Interviewer: The target is a pyridoxamine 5'-phosphate oxidase family protein, perhaps only one domain of it. Its sequence is: MKSHPAGATTASSAGSVPGRQMDELGADEALQLLGSAELGRIVFTRHALPAVRPVNHVLDAGDIIVRVQDGSTLAALLATRQGTGVVVAYEADDIDPGEHLGWSVVATGYATAVTDPDEIERYVRLLEPWAVGSASGAIRIRPDLITGFRLREGGP

Interviewer: The binder is an 87-residue minibinder, and the starting design reads: MELTAEELKKAIEENLEELAKDYPELGEVLEIVRKTPLDEFEKVAKEVMRILGKTKFKALFESQEAKRKITTVMLYFMQILELRRRS

Predicted starting complex, target first:
């Protein structure tokens, strides 16, 4: 028989039950958490099959900016799209398996190549610490739908 | 070589059928996908993406394969939305 203090605990507070609580994040908070991480994964279609690339990113005014390596499949795909863009999913998470805490964000939207030379220079500079090999371009992902969740310890 | 909206829907259904064996809540998404006409996918998009995202987060602690498949379903769903918005 479960004992309850008057008005303190109910079955409706399953998210506050000891153990894990999963909170759904609003879009702004989810995007802020994504921006606090430096590594994510871009998911796109290549020859009708999903492809996943780990990449570093920054946020700029709500857009996700990713550096693209010269000669990559994604760079080539975007170069031929001329502003039409490619549907992508972008995911970032930061979980601690030992603590069983963390968050997960997925943004789905449209990726386009950055074409303004001044923006390219700025973004390449911002992402330079993560550069491997020859990389001279940047990708802008404009989120359309954002889902985010946080897992935290239960209680107080 | 792009998949059609019908081919994307089929791929979504196939992935969800496998995932629902371990994640019953994705059976709910599968039913939504099956019963919703393609030109109405926008109307269900927020609910579908929310369930997928929540389940993907659970999968992060359990199965990298499930995580990957769920993100792929989210991608395919968004691709359907884009194709319908173009037409």

Interviewer: What chemical problem does this site pose?

Designer: It is a mixed surface, mostly strands. Nonpolar target residues such as V43, V87, V106 and F149 want to be covered, but charged ones sit among them: R41, E91, D93 and D144. A binder has to bury the first group without leaving the second unanswered. Its helices 3 and 4 do most of that work. Everything here, structures and binding outcomes alike, is computed; nothing was measured in a laboratory.

Interviewer: Take L75Y with Q79T, both on the binder's helix 4. Is this design predicted to improve on the parent, which for now is the starting design?

Designer: No, it is a predicted step backward, and the parent stays. L75 lies against the target's V43, F44, V87 and V88. Y75 keeps those neighbors and adds T45 and A89, with hydrogen bonds to T45. But Q79 had its own hydrogen bond to T45, and the shorter T79 loses it, keeping only a faint touch on V87. M78 also loses its contacts with V87 and Y110. Perhaps the bulkier ring disturbs its surroundings, but the two changes can't be separated.

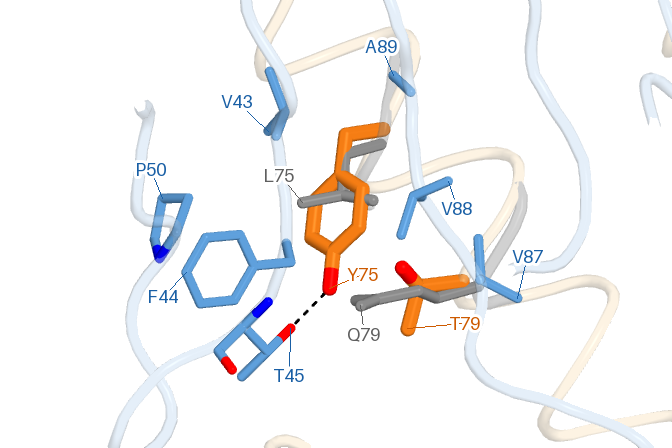
Close-up of L75Y and Q79T, with the old side chains gray, the new ones orange and the target's residues, including V43, T45 and V87, blue. Dashes in these pictures mark polar contacts in a single prediction; some don't hold up in repeat predictions, and the text doesn't count them.

Interviewer: Next, T72I and M78Q, also on helix 4. After these changes, is the binder expected to hold the target more or less avidly?

Designer: More avidly, by prediction, so this design becomes the parent. Residue 72 sits on the target's P50 before and after, and isoleucine offers it a larger nonpolar surface. M78 touches V87, T108, Y110 and D144. Q78 gives up Y110, gains G109, and forms hydrogen bonds with T108 and D144. A polar side chain plausibly suits those two polar neighbors better, though the gain belongs to the pair.

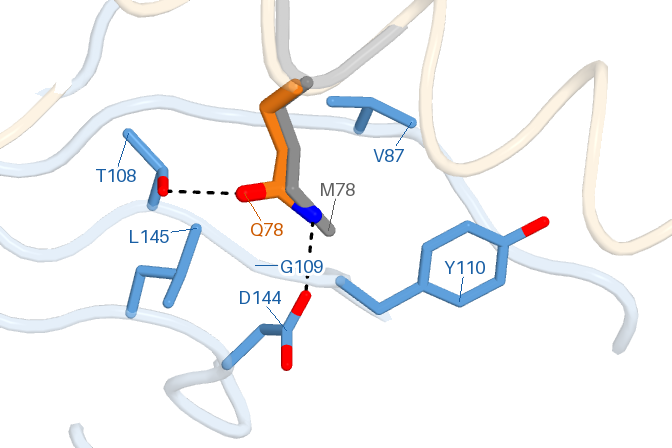
Close-up of M78Q beside the target's V87, T108, G109, Y110, D144 and L145.

Interviewer: Now E62I on helix 3 and Y76F on helix 4. Is this design predicted to bind more tightly than the parent?

Designer: No, much less tightly, according to the predictions, and it is dropped. The contacts don't explain why. Residue 62 has no steady target contact either way. Y76 only grazes T45 and P50, while F76 settles more firmly on P50, and the binder's K67 even gains a salt bridge with D93. The phenylalanine lacks tyrosine's hydroxyl, but nothing in the contacts shows that group at work.

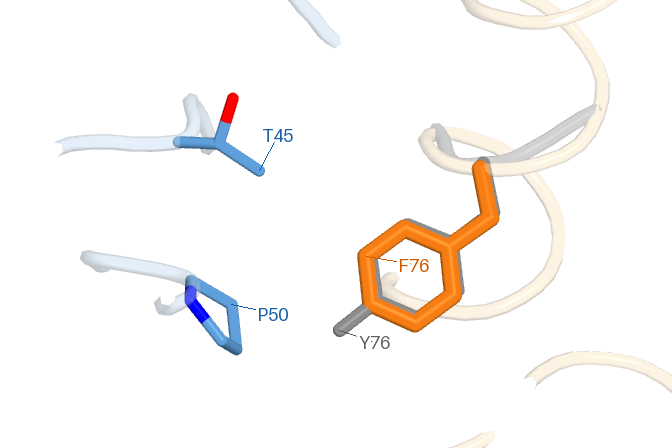
Close-up of Y76F beside the target's T45 and P50.

Interviewer: Then R50S on helix 3 with E82V on helix 4. Do they undermine what the parent already does well?

Designer: Yes, severely, by prediction; the parent is unchanged. R50 lies against the target's E24, an oppositely charged partner that serine can't match. E82 covers V87 and Y110 but sits near D144, which shares its negative charge. Valine would remove that clash, yet the model can't place either new side chain reliably, so there are no new contacts to compare. Losing the arginine's charge may contribute, but the blame can't be divided.

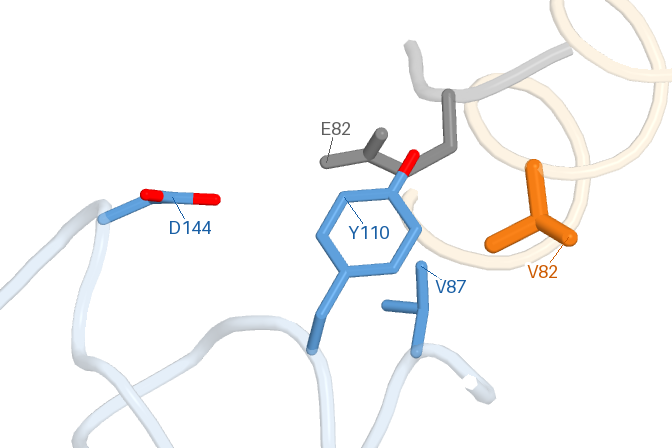
Close-up of E82V beside the target's V87, Y110 and D144.

Interviewer: What about Y76G and R85Y, both on helix 4? Is that design predicted to be an improvement?

Designer: No, it is a large predicted step backward, and it isn't kept. G76 has no side chain to offer T45 or P50. R85 makes a salt bridge with the target's D144, and Y85 finds no steady partner. The binder's R86 picks up Y110, which evidently doesn't compensate. Losing a positive charge opposite D144 is a likely cost, though glycine may also loosen the helix.

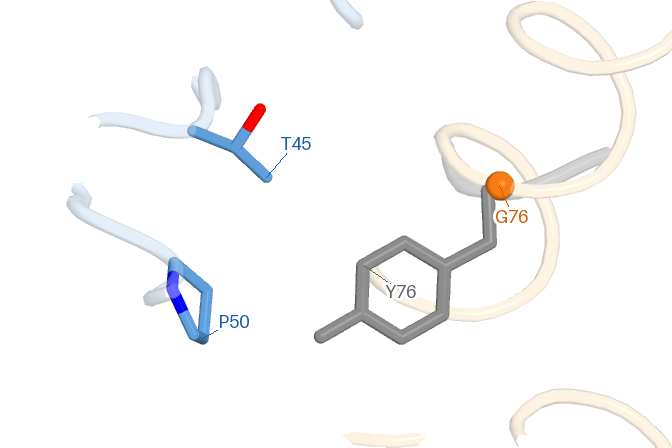
Close-up of Y76G beside the target's T45 and P50.

Interviewer: Consider E2R, in the loop near the binder's start, and R86K on helix 4. Is binding expected to be more or less avid?

Designer: Far less avid, it seems from the predictions, so the parent stands. In the parent, E2 forms a salt bridge with the target's R81; R2 carries the same charge as R81 and makes no steady contact. R86 also sits uncomfortably near R81, and K86 reaches Y110 instead, with a hydrogen bond. Reversing the charge at position 2 is a reasonable suspect, but K56 also loses its salt bridge with D93, and T71 its hydrogen bond to E91.

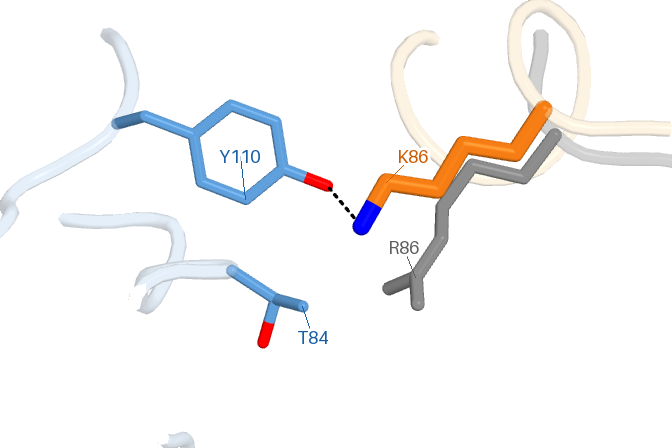
Close-up of R86K beside the target's T84 and Y110.

Interviewer: Now K56H on helix 3, paired with Q78L on helix 4. Is this design predicted to bind more tightly than the parent?

Designer: No, less tightly, by prediction, and it goes no further. K56 has salt bridges with the target's E91 and D93, a hydrogen bond to S104, and contact with V106. H56 keeps V106 and a hydrogen bond to E91 only. L78 still covers V87, T108 and G109, but loses both hydrogen bonds and its contact with D144. Both changes give up polar contacts, which may be the cost.

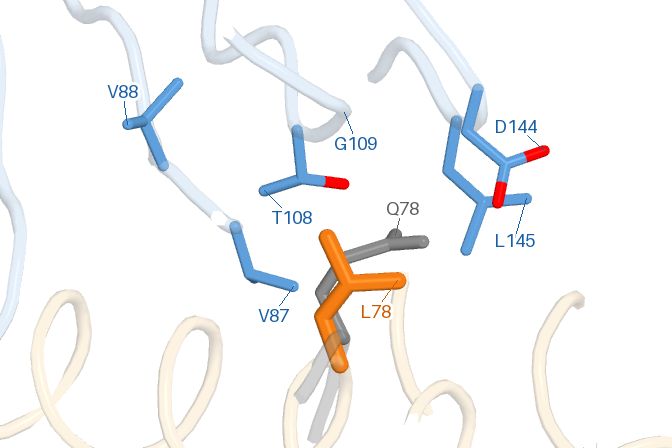
Close-up of Q78L beside the target's V87, V88, T108, G109, D144 and L145.

Interviewer: Suppose K56H comes instead with F57L, its neighbor on helix 3, and Q78 is left alone. Does that undermine the parent's strengths?

Designer: No, it is predicted to build on them, and this design becomes the new parent. H56 touches E91 and V106 and keeps the hydrogen bond to S104, though the lysine's salt bridges are gone. L57 still covers the target's M22, W103, F149, R150 and L151, while letting go of I95, G102 and S104. Perhaps the smaller leucine fits more easily, but the contacts alone wouldn't have forecast a gain. Nor can it be assigned to either change.

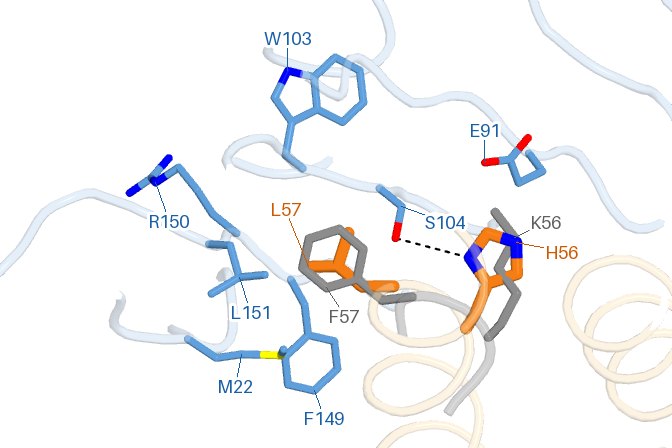
Close-up of F57L and K56H beside the target's M22, E91, W103, S104, F149, R150 and L151.

Interviewer: On that parent, T71V and Q78W, both on helix 4. Is an improvement predicted?

Designer: No, roughly equal, so the parent is retained. T71 lies against the target's E91; V71 adds V43 and V106. W78 keeps a hydrogen bond to D144 and gains L145, but gives up the one to T108. Elsewhere, H56 loses S104 and V106, and R85 loses its salt bridge with D144. New nonpolar contact may be offsetting lost polar contact.

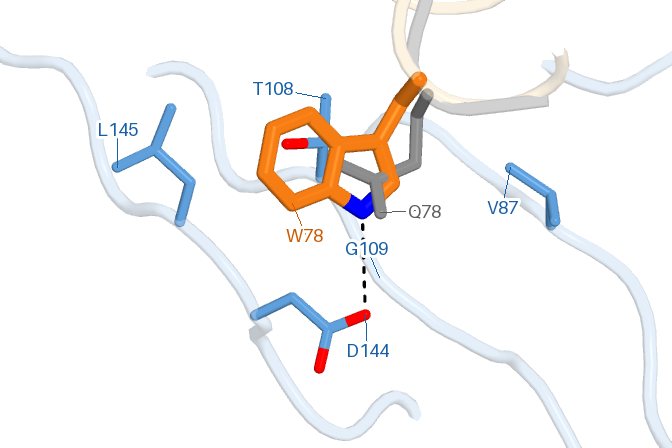
Close-up of Q78W beside the target's V87, T108, G109, D144 and L145.

Interviewer: Here T71V returns, this time with E82D, again on helix 4. More avid binding, or less?

Designer: Apparently neither; predicted binding looks unchanged, and the parent stays. V71 now touches V43 and V106 rather than E91. D82 keeps the negative charge and still covers V87 and Y110, despite being one carbon shorter. R85 adds a hydrogen bond to Y110. Keeping the charge and the contacts at 82 fits a neutral result.

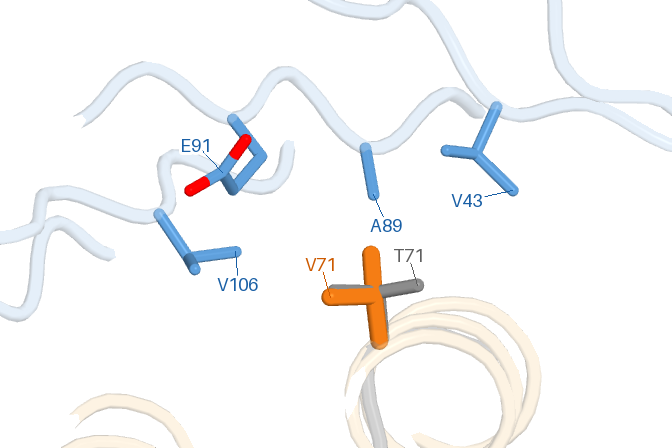
Close-up of T71V beside the target's V43, A89, E91 and V106.

Interviewer: Next, M49A and L52Q, both on helix 3. Does this design bind more tightly in the predictions?

Designer: No, about as tightly, and the parent is kept. M49 rests on the target's L145, whereas the small A49 scarcely reaches T147. Position 52 has no steady contact with either residue. So the methionine's contact seems to contribute little, unless something else offsets its loss; R85 does gain a hydrogen bond to Y110.

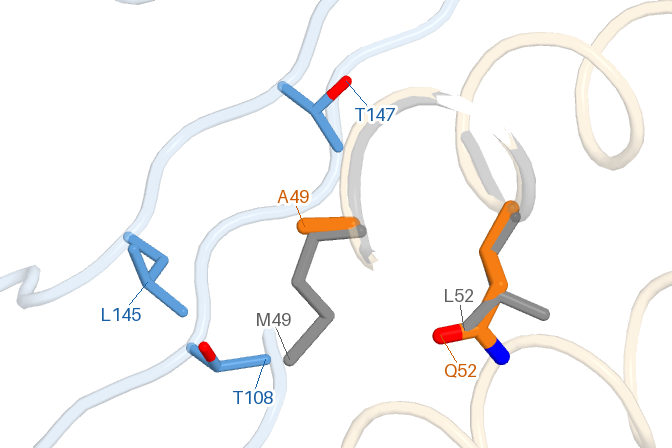
Close-up of M49A and L52Q beside the target's T108, L145 and T147.

Interviewer: Then I72A and Q78L on helix 4. Do they undermine the parent?

Designer: Yes, badly, by prediction, so neither is adopted. I72 sits on P50, and Q78 holds its hydrogen bonds to T108 and D144. Alanine offers far less nonpolar surface, and leucine can't form those bonds. The model gives no trustworthy placement for either replacement, so that reading rests on what the parent had.

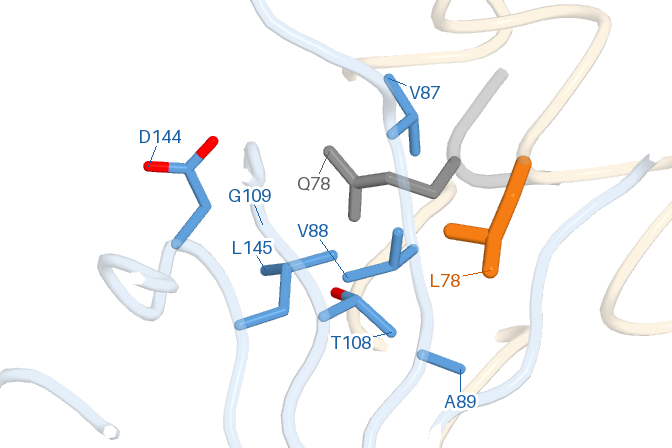
Close-up of Q78L beside the target's V87, V88, A89, T108, G109, D144 and L145.

Interviewer: E62L on helix 3 with R68F on helix 4: is that a predicted improvement?

Designer: No, roughly equal, and the parent carries on. L62 makes no steady target contact, just like E62. F68 stays against the target's V52, as R68 does, and T71 loses E91. Either side chain at 68 can apparently cover that valine.

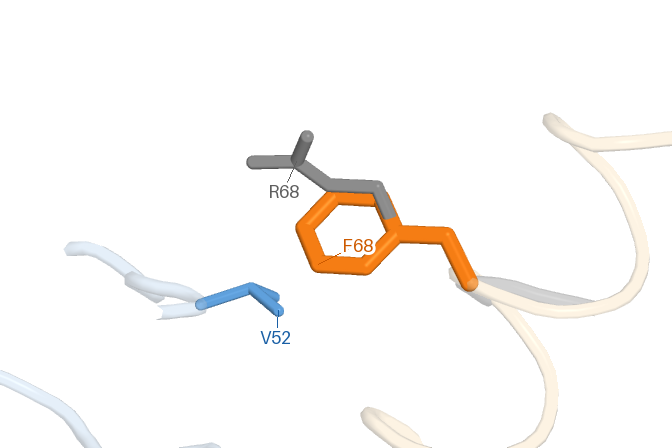
Close-up of R68F beside the target's V52.

Interviewer: And R68K with M74K, both on helix 4? More avid or less?

Designer: Far less avid, by prediction; the parent is untouched. K68 hardly meets V52. K74 stays against V106 and gains a hydrogen bond to T147, while K67 gains a salt bridge with D93. Against that, H56 loses its hydrogen bond to S104. Putting a charge where methionine covered a valine is a plausible cost, though not an isolated one.

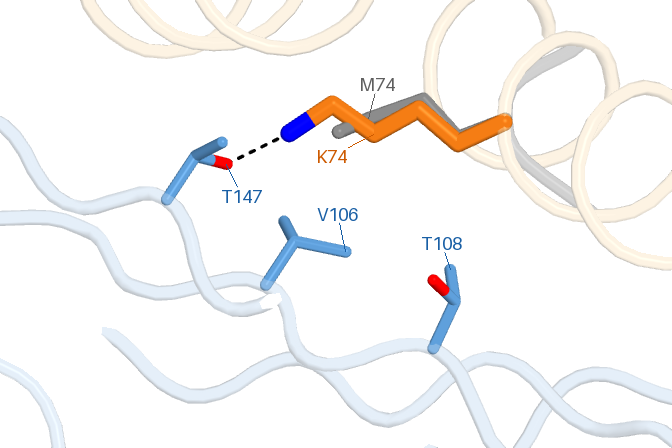
Close-up of M74K beside the target's V106, T108 and T147.

Interviewer: Last, A45V and E62V, both on helix 3. Is tighter binding predicted?

Designer: No, just as tight, so the parent remains. A45 only brushes the target's L145, and V45 covers it properly. V62, like E62, has no steady contact. The extra nonpolar contact at the edge brings no visible benefit.

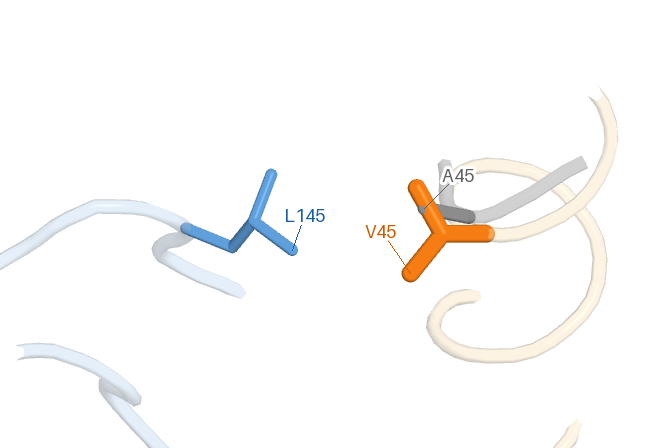
Close-up of A45V beside the target's L145.

Interviewer: Which design finishes as the overall best?

Designer: The one carrying T72I, M78Q, K56H and F57L, predicted to be far better than the starting design. Its sequence is: MELTAEELKKAIEENLEELAKDYPELGEVLEIVRKTPLDEFEKVAKEVMRILGKTHLKALFESQEAKRKITIVMLYFQQILELRRRS

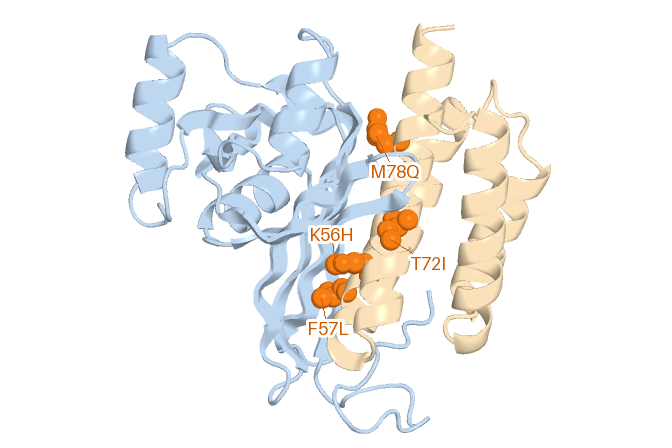
The whole final complex, with the target pale blue, the binder pale orange and the side chains that differ from the start shown as orange spheres.

Interviewer: So what does this target want from a binder?

Designer: The predictions favor a nonpolar face with polar groups placed where the target is polar. On helix 3, L57, L60 and F61 cover the nonpolar ground around F149, I95 and L151; on helix 4, L75 does so at V43 and V87. Position 72 favors a sizeable nonpolar residue against P50. At 78, glutamine looks best suited to T108 and D144: both leucine designs fall back, while tryptophan, which keeps one hydrogen bond, holds level. Histidine at 56 does well beside L57, but not in the design with L78.

Charges should oppose the target's: E2 facing R81, R50 near E24, R85 facing D144. Designs that remove these fare much worse, always with a second change involved. It also seems wise to avoid lysine at 74 and to leave Y76 alone, though its contacts don't say why. Positions 45, 49, 62, 68 and 71 look more forgiving, with the warning that lysine at 68 appears only in a poor design.